Side-chain replacements in a minibinder against a barstar family protein

The target is a barstar family protein from an Erysipelotrichia bacterium.

Target sequence: MNIYILNGKMFTTKKEAYSYLKRILPLPTYFSNNLDSLYDCLVDYLQNATIILINQKDLLDNLNDYGKNIIDVFEDVTKNVENFTFIKQ

Starting binder sequence: GDPAKEFRELLKEVAEEIKKAAKVEVISDPGGEVYTIVFNLSKDAKQLERFIEVLEKLIKKLDKEKNKALIDLLKDIAKVVKKKLKKLQ

Modelled complex:
Amino acid sequence: MNIYILNGKMFTTKKEAYSYLKRILPLPTYFSNNLDSLYDCLVDYLQNATIILINQKDLLDNLNDYGKNIIDVFEDVTKNVENFTFIKQ
Amino acid sequence: GDPAKEFRELLKEVAEEIKKAAKVEVISDPGGEVYTIVFNLSKDAKQLERFIEVLEKLIKKLDKEKNKALIDLLKDIAKVVKKKLKKLQ
Repeated sequence: MNIYILNGKMFTTKKEAYSYLKRILPLPTYFSNNLDSLYDCLVDYLQNATIILINQKDLLDNLNDYGKNIIDVFEDVTKNVENFTFIKQ
Repeated sequence: GDPAKEFRELLKEVAEEIKKAAKVEVISDPGGEVYTIVFNLSKDAKQLERFIEVLEKLIKKLDKEKNKALIDLLKDIAKVVKKKLKKLQ
């Protein structure tokens, strides 16, 4: 049972956001640095994880609509995976 | 403040109590920016109960005005751990 506290300050650009996620989350080597791949990998590899996103304002300030799309991926996984938990602050 | 940095500093003070209930990994750069904090939670209900007690004690000790973001984070962690504890019982 893992709790990952992700820091929204690390989501500075699209490239840095995916670099950060790959460093922290157990994503497979075939992860393709896009929203569809992120969704699929979260469903397949983080089925029992909890993600707490802190500093979400920084993420949204840095990435705007794309940042919202990243957050939506985590929320969509929560809807489709019973034991996946996403909390944002 | 940055709740991740505040939590890292708090962990230095209470590491022995928290380590009894969870393996904690703090990932940061050399400049002290905290990338993330990962908890690998015990499956032992007594250890999880102790972890919750430690978190709630810390929440009571912290200055509500100075540590608001950290308190919110500790509350979210405690909520997740309580949910996991119920599944073990």

All structures and outcomes here are computed predictions, and none has been tested experimentally.

1. Replacing binder valine 80 with isoleucine and lysine 84 with glutamate gave a predicted gain in binding over the starting design. Both sit in the third helix. Val80 had rested against target Ile3 and Thr50, and the longer isoleucine also reached target Ile87, plausibly filling that largely nonpolar patch better. Glu84 lay against target Met1, as the lysine had. Neither replacement could be credited separately, and both went into the working design.

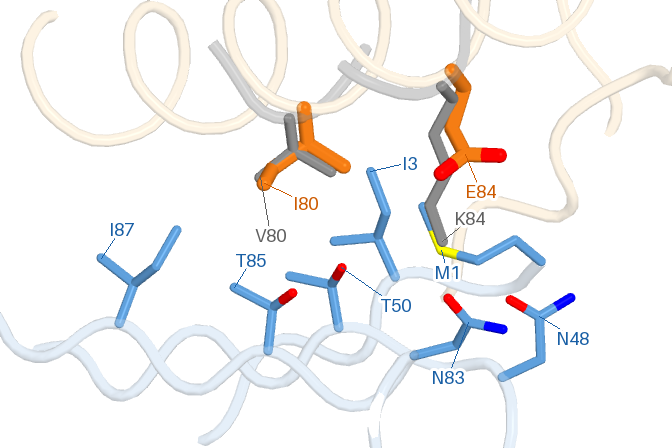
Binder valine 80 to isoleucine and lysine 84 to glutamate near target Met1, Ile3, Thr50 and Ile87, with old side chains gray, new ones orange and target residues blue. Dashes in these pictures mark polar contacts in a single prediction; the text follows the consensus of the predictions, so the two can differ.

2. When binder alanine 4 to tyrosine and leucine 73 to glutamine were modeled together, the complex was strongly destabilized. Ala4, in the first helix, had made no lasting contact, whereas Leu73, in the third, had leaned on target Ile5 and Ile52. The variant could not be placed reliably on the target. A polar amide among isoleucines seemed the likelier problem, though the bulky tyrosine may have contributed. The pair was dropped.

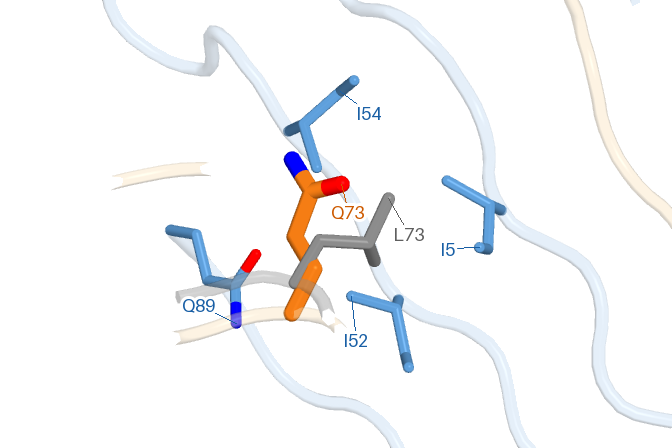
Binder leucine 73 to glutamine, with target Ile5, Ile52, Ile54 and Gln89.

3. For binder phenylalanine 39 to glutamine, the predicted change in binding was a large decrease. Phe39, in the second strand, had paired its backbone with that of target Ile3 while its ring covered target Ile3 and Ile5. With glutamine, no dependable binding arrangement emerged. Glutamine can make the same backbone hydrogen bonds, so the loss suggested that the strand pairing needed hydrophobic support from the side chain. Phe39 stayed.

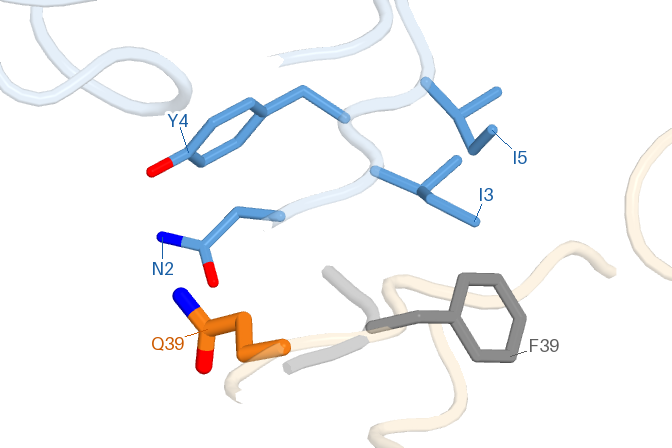
Binder phenylalanine 39 to glutamine beside target Asn2, Ile3, Tyr4 and Ile5.

4. The predicted effect of binder lysine 83 to leucine on binding was negative. This third-helix lysine had only grazed target Thr85, and leucine made no persistent contact. So small a difference did not explain the loss, although a charged side chain may simply suit the wet rim of an interface better. Lysine was kept.

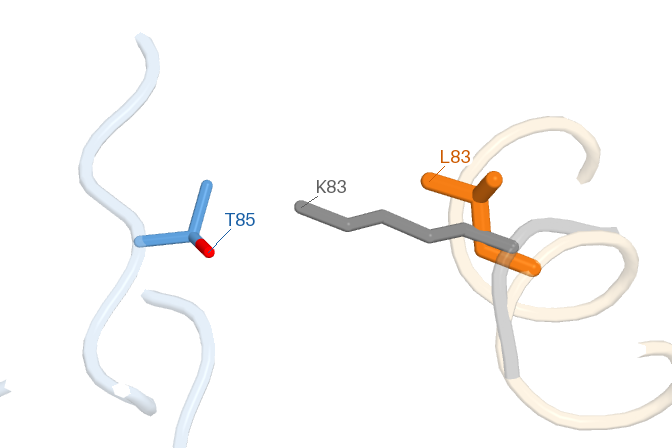
Binder lysine 83 to leucine near target Thr85.

5. Following binder leucine 41 to glutamine and isoleucine 80 to phenylalanine, the modeled complex showed severely impaired binding. Leu41, in the second strand, had formed a backbone pairing with target Met1 and nestled against target Met1 and Ile3. Ile80 had met that same Ile3 from the helix. The variant's position on the target was too uncertain to read new contacts. Added polarity at 41, crowding at 80, or both could have spoiled this shared patch, and neither replacement was retained.

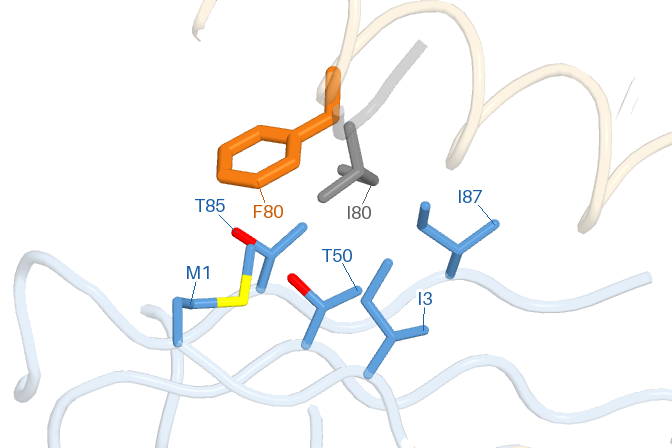
Binder isoleucine 80 to phenylalanine, laid onto the earlier design's pose, with target Met1, Ile3, Thr50, Thr85 and Ile87.

6. The variant with binder phenylalanine 7 to methionine and valine 38 to leucine was predicted to perform far worse than the working design. Phe7 had reached from the first helix to target Ile5 and Ile54, but methionine held neither. In the second strand, Val38 had sat against target Tyr4, while leucine only brushed target Asn2, Ile3 and Tyr4. Binder Asn40 also lost its hydrogen bond to target Asn2. Leucine lacks the beta branching that favors strands, which may have compounded the loss of the ring. Both were discarded.

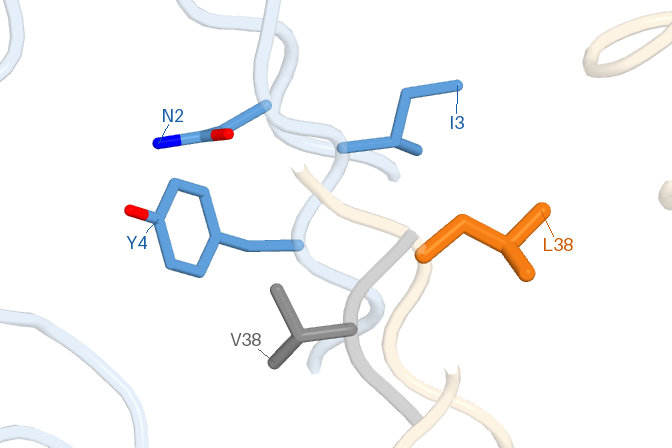
Binder valine 38 to leucine beside target Asn2, Ile3 and Tyr4.

7. Binder glutamate 84 to methionine produced a large predicted loss in binding relative to the working design. Either side chain touched target Met1, so the local contact did not explain it. Elsewhere, binder Leu41 lost its side-chain contact with target Met1, binder Ile80 left target Ile3, and binder Phe7 left target Ile54. Methionine may have disturbed how the surrounding residues fitted together. Glu84 remained.

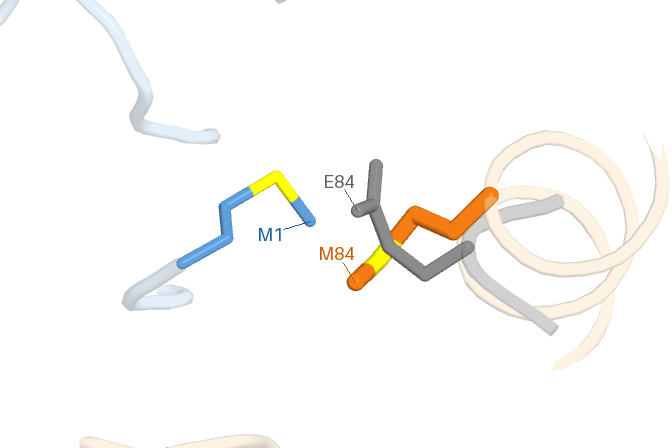
Binder glutamate 84 to methionine next to target Met1.

8. When binder tyrosine 35 to phenylalanine was modeled, the stability of the complex was essentially unaffected. This second-strand tyrosine had lain against target Met10 and Arg23. Phenylalanine gave up those contacts but made a backbone hydrogen bond to target Asn7, and binder Asp2 gained a hydrogen bond to target Asn55. The exchanges apparently balanced, suggesting that the hydroxyl was dispensable. The working design kept tyrosine.

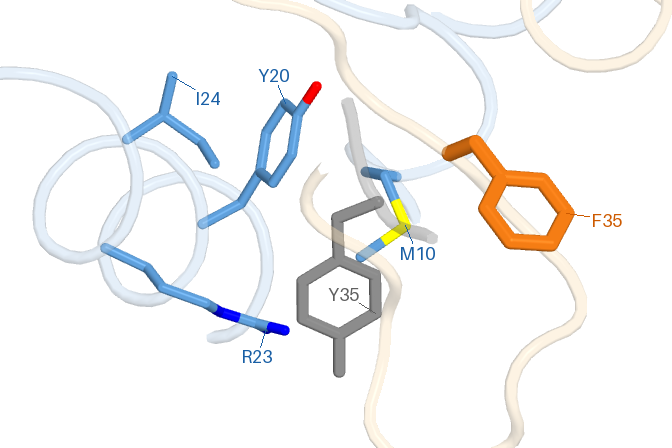
Binder tyrosine 35 to phenylalanine, with target Met10, Tyr20, Arg23 and Ile24.

9. For binder proline 3 to aspartate with serine 28 to glutamate, predicted binding decreased. Pro3, at the start of the first helix, had touched target Lys9, and aspartate found no steady partner despite its complementary charge. Position 28, in the first strand, kept its backbone hydrogen bond to target Arg23, which does not require a particular side chain. Binder Tyr35 also came away from target Met10 and Arg23. Neither acid appeared to form a salt bridge to offset the losses, and the pair was set aside.

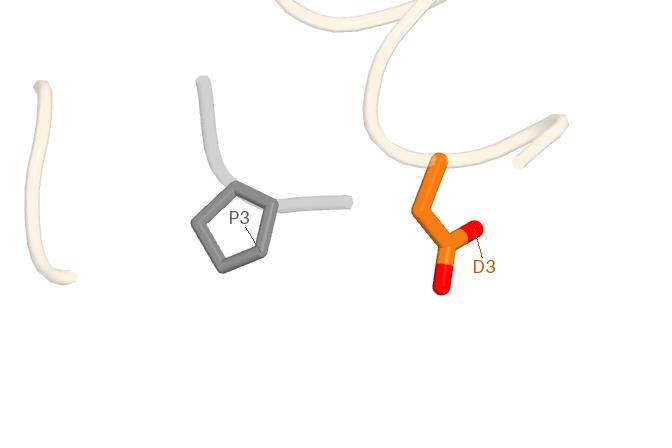
Binder proline 3 to aspartate, with the old binder laid onto the new pose and no target residue close enough to draw.

10. Binder isoleucine 80 to glutamine with lysine 83 to tyrosine had a negative effect on predicted binding. Gln80 hydrogen-bonded to target Thr50 and still touched target Ile87, but it lost target Ile3. Tyr83 did not keep even the lysine's faint contact with target Thr85. Trading hydrophobic contact for a hydrogen bond may have been a poor bargain, but replacing Lys83 had already hurt in variant 4, so the blame could not be divided. Neither was adopted.

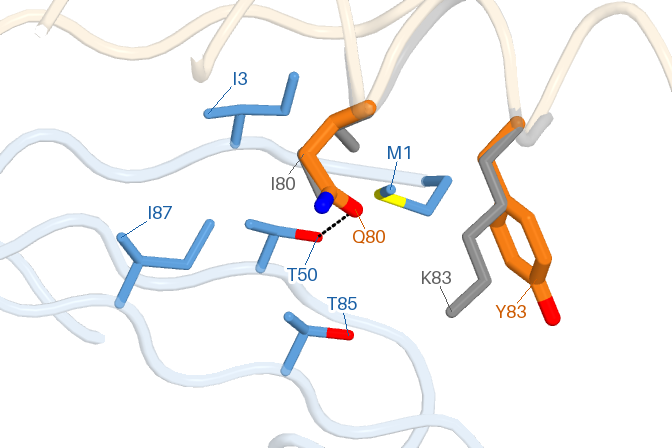
Binder isoleucine 80 to glutamine and lysine 83 to tyrosine, with target Met1, Ile3, Thr50, Thr85 and Ile87.

11. Following binder phenylalanine 7 to lysine, the complex showed weaker predicted binding. Like methionine earlier, lysine failed to maintain the ring's contacts with target Ile5 and Ile54. This time the replacement was made alone, supporting the inference that these isoleucines were better covered by a broad nonpolar ring than by a flexible chain. Phe7 was retained.

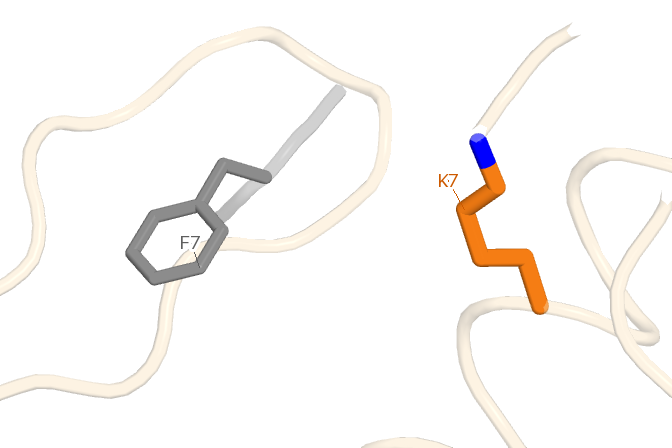
Binder phenylalanine 7 to lysine, with the old binder laid onto the new pose and no target residue near enough to show.

12. The variant combining binder tyrosine 35 to phenylalanine and leucine 41 to valine fared far worse than the working design in predicted binding. Phe35 only skimmed target Ile5. Val41 kept the leucine's contacts with target Met1 and Ile3, yet binder Asn40 lost its hydrogen bond to target Asn2 and binder Ile80 lost target Ile3. Since Phe35 alone had been neutral, valine was the likelier cause, perhaps because it was too short to support its neighbors. Both were left behind.

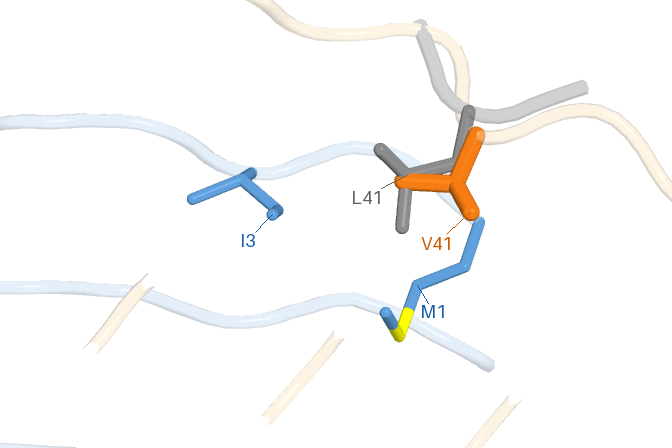
Binder leucine 41 to valine beside target Met1 and Ile3.

13. With binder valine 34 to asparagine, the result was a predicted gain in binding. In the working design, this valine in the loop before the second strand had no stable target contact. Asparagine settled against target Lys9. Binder Asp29 now met target Met10, and binder Tyr35 left that methionine while gaining a backbone hydrogen bond to target Asn7. Asparagine is comfortable in turns and exposed sites, so it may have let the loop seat better. It joined the working design.

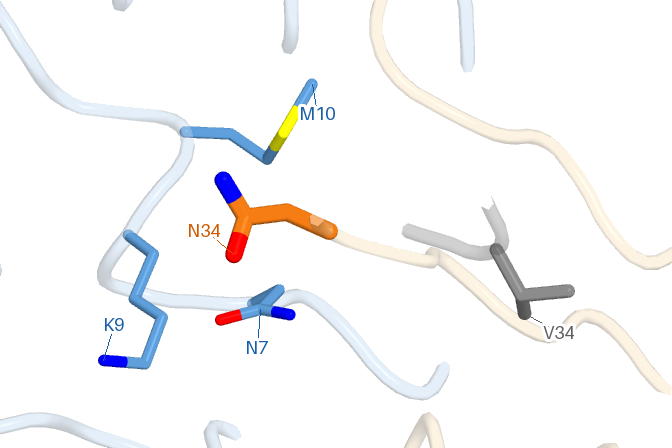
Binder valine 34 to asparagine, with the old binder laid onto the new pose, near target Asn7, Lys9 and Met10.

14. When binder threonine 36 to serine and valine 38 to isoleucine were modeled, the complex was stabilized. Ser36 preserved the threonine's hydrogen bond and contact with target Tyr20 but gave up target Ile24. Ile38, on the same face of the strand, picked up that Ile24 while keeping target Tyr4. Binder Asp2 also gained hydrogen bonds to target Asn7 and Asn55, and binder Phe7 regained target Ile5. Unlike leucine in variant 6, isoleucine added reach while remaining beta-branched, and serine may have made room for it. The two were carried forward together, with their separate contributions unknown.

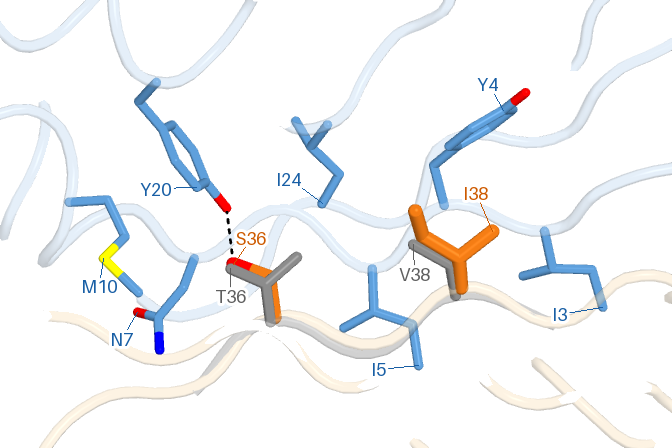
Binder threonine 36 to serine and valine 38 to isoleucine, with target residues including Tyr4, Tyr20 and Ile24.

15. For binder isoleucine 37 to alanine, the computed change in binding was a steep decrease. Alanine kept both the backbone pairing and a side-chain contact with target Ile5. However, binder Asp2 lost its hydrogen bonds to target Asn7 and Asn55, and binder Pro3 left target Ile54. A methyl group buries much less surface than isoleucine and favors a strand less, which may have loosened the region around the binder's first helix. Ile37 stayed.

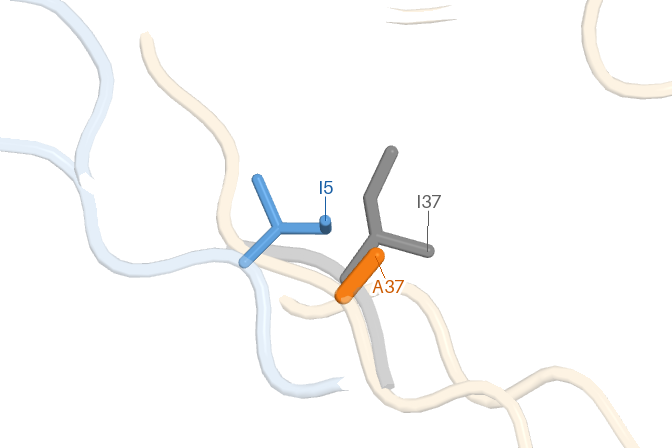
Binder isoleucine 37 to alanine against target Ile5.

16. The predicted effect of binder isoleucine 37 to alanine together with leucine 41 to valine was strongly negative. The backbone pairings with target Ile5 and Met1 survived, and Val41 touched target Met1 as well as Ile3. Binder Asp2 and Pro3 lost the same partners as in variant 15. Because alanine alone had caused a large loss, this showed little about valine except that it offered no rescue. The working design was unchanged.

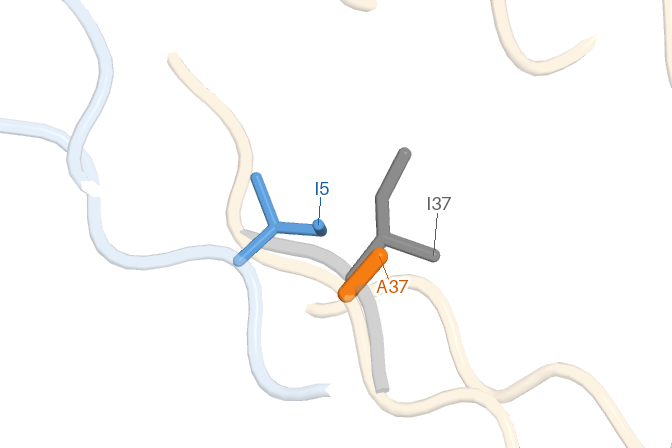
Binder isoleucine 37 to alanine in the double variant, with target Ile5.

17. Following binder aspartate 2 to asparagine and phenylalanine 39 to methionine, predicted binding was greatly impaired. Asp2, just before the first helix, had hydrogen-bonded to target Asn7 and Asn55, whereas asparagine only grazed that Asn7. Met39 kept the backbone pairing but lost the ring's contacts with target Ile3 and Ile5. Together with variant 3, this suggested that position 39 needed aromatic bulk, although losing the carboxylate could also have mattered. Neither replacement was kept.

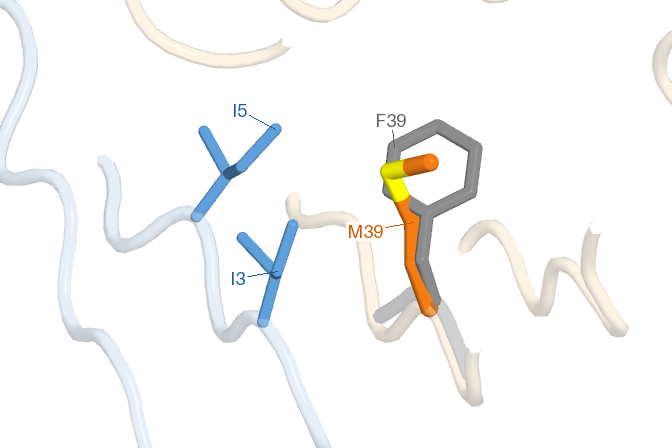
Binder phenylalanine 39 to methionine beside target Ile3 and Ile5.

18. The variant with binder tyrosine 35 to methionine and isoleucine 80 to glutamate was predicted to bind less well than the working design. Met35 preserved the backbone hydrogen bond to target Asn7. Glu80 behaved like the earlier glutamine, hydrogen-bonding to target Thr50 and touching target Ile87 but abandoning target Ile3. The repeated pattern pointed toward a nonpolar preference at 80, though a cost from methionine could not be excluded. Both were dropped.

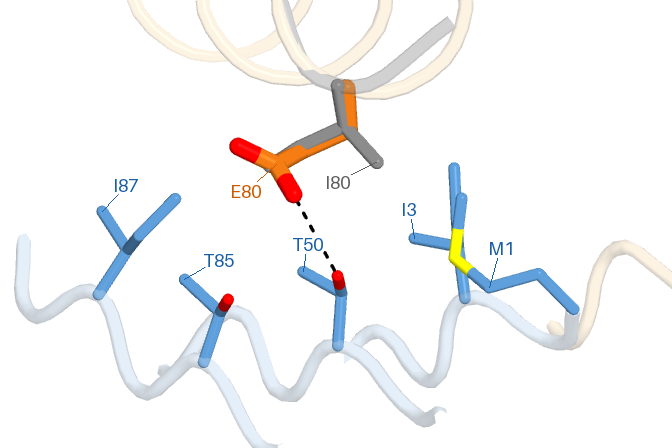
Binder isoleucine 80 to glutamate, with target Met1, Ile3, Thr50, Thr85 and Ile87.

The best design overall was variant 14, which carried Asn34, Ser36, Ile38, Ile80 and Glu84. It was predicted to bind far better than the starting design, with a confidently modeled interface.

Final binder sequence: GDPAKEFRELLKEVAEEIKKAAKVEVISDPGGENYSIIFNLSKDAKQLERFIEVLEKLIKKLDKEKNKALIDLLKDIAKIVKKELKKLQ

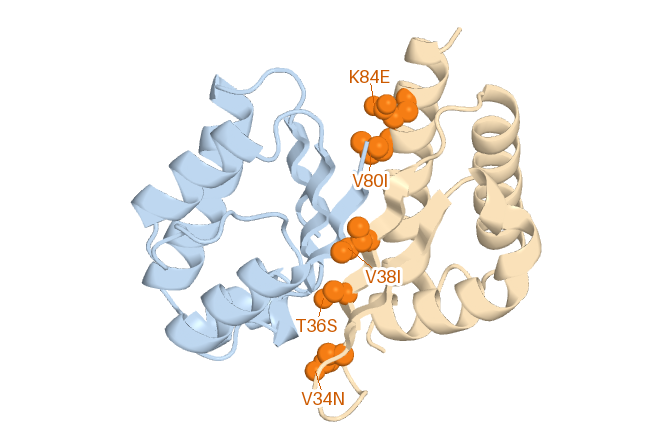
The whole final complex, with the target pale blue, the binder pale orange and side chains that differ from the start as orange spheres.

The predictions favored a binder strand paired with the target's backbone at Met1, Ile3 and Ile5 and backed by substantial hydrophobic side chains: Ile37, Phe39 and Leu41. Around that strand, they favored binder Phe7 over target Ile5, binder Leu73 among target Ile5, Ile52 and Ile54, and binder Ile80 across target Ile3, Thr50 and Ile87. On the strand's other face, the preferred combination was a small hydroxyl at binder 36 for target Tyr20 and isoleucine at binder 38 for target Tyr4 and Ile24. The evidence for 36, 38, 41, 73 and 80 came only from paired replacements.

At the edges, the predictions favored polar binder residues: Asn34 near target Lys9, Lys83, Glu84 and, less certainly, Asp2 near target Asn7 and Asn55. Binder position 35 tolerated either tyrosine or phenylalanine. They argued against shrinking the central hydrophobic side chains or making them polar, swapping the rings at binder 7 and 39 for flexible chains, and making binder 83 or 84 greasy. Intact backbone pairing or a new hydrogen bond did not make up for lost nonpolar contact in these models.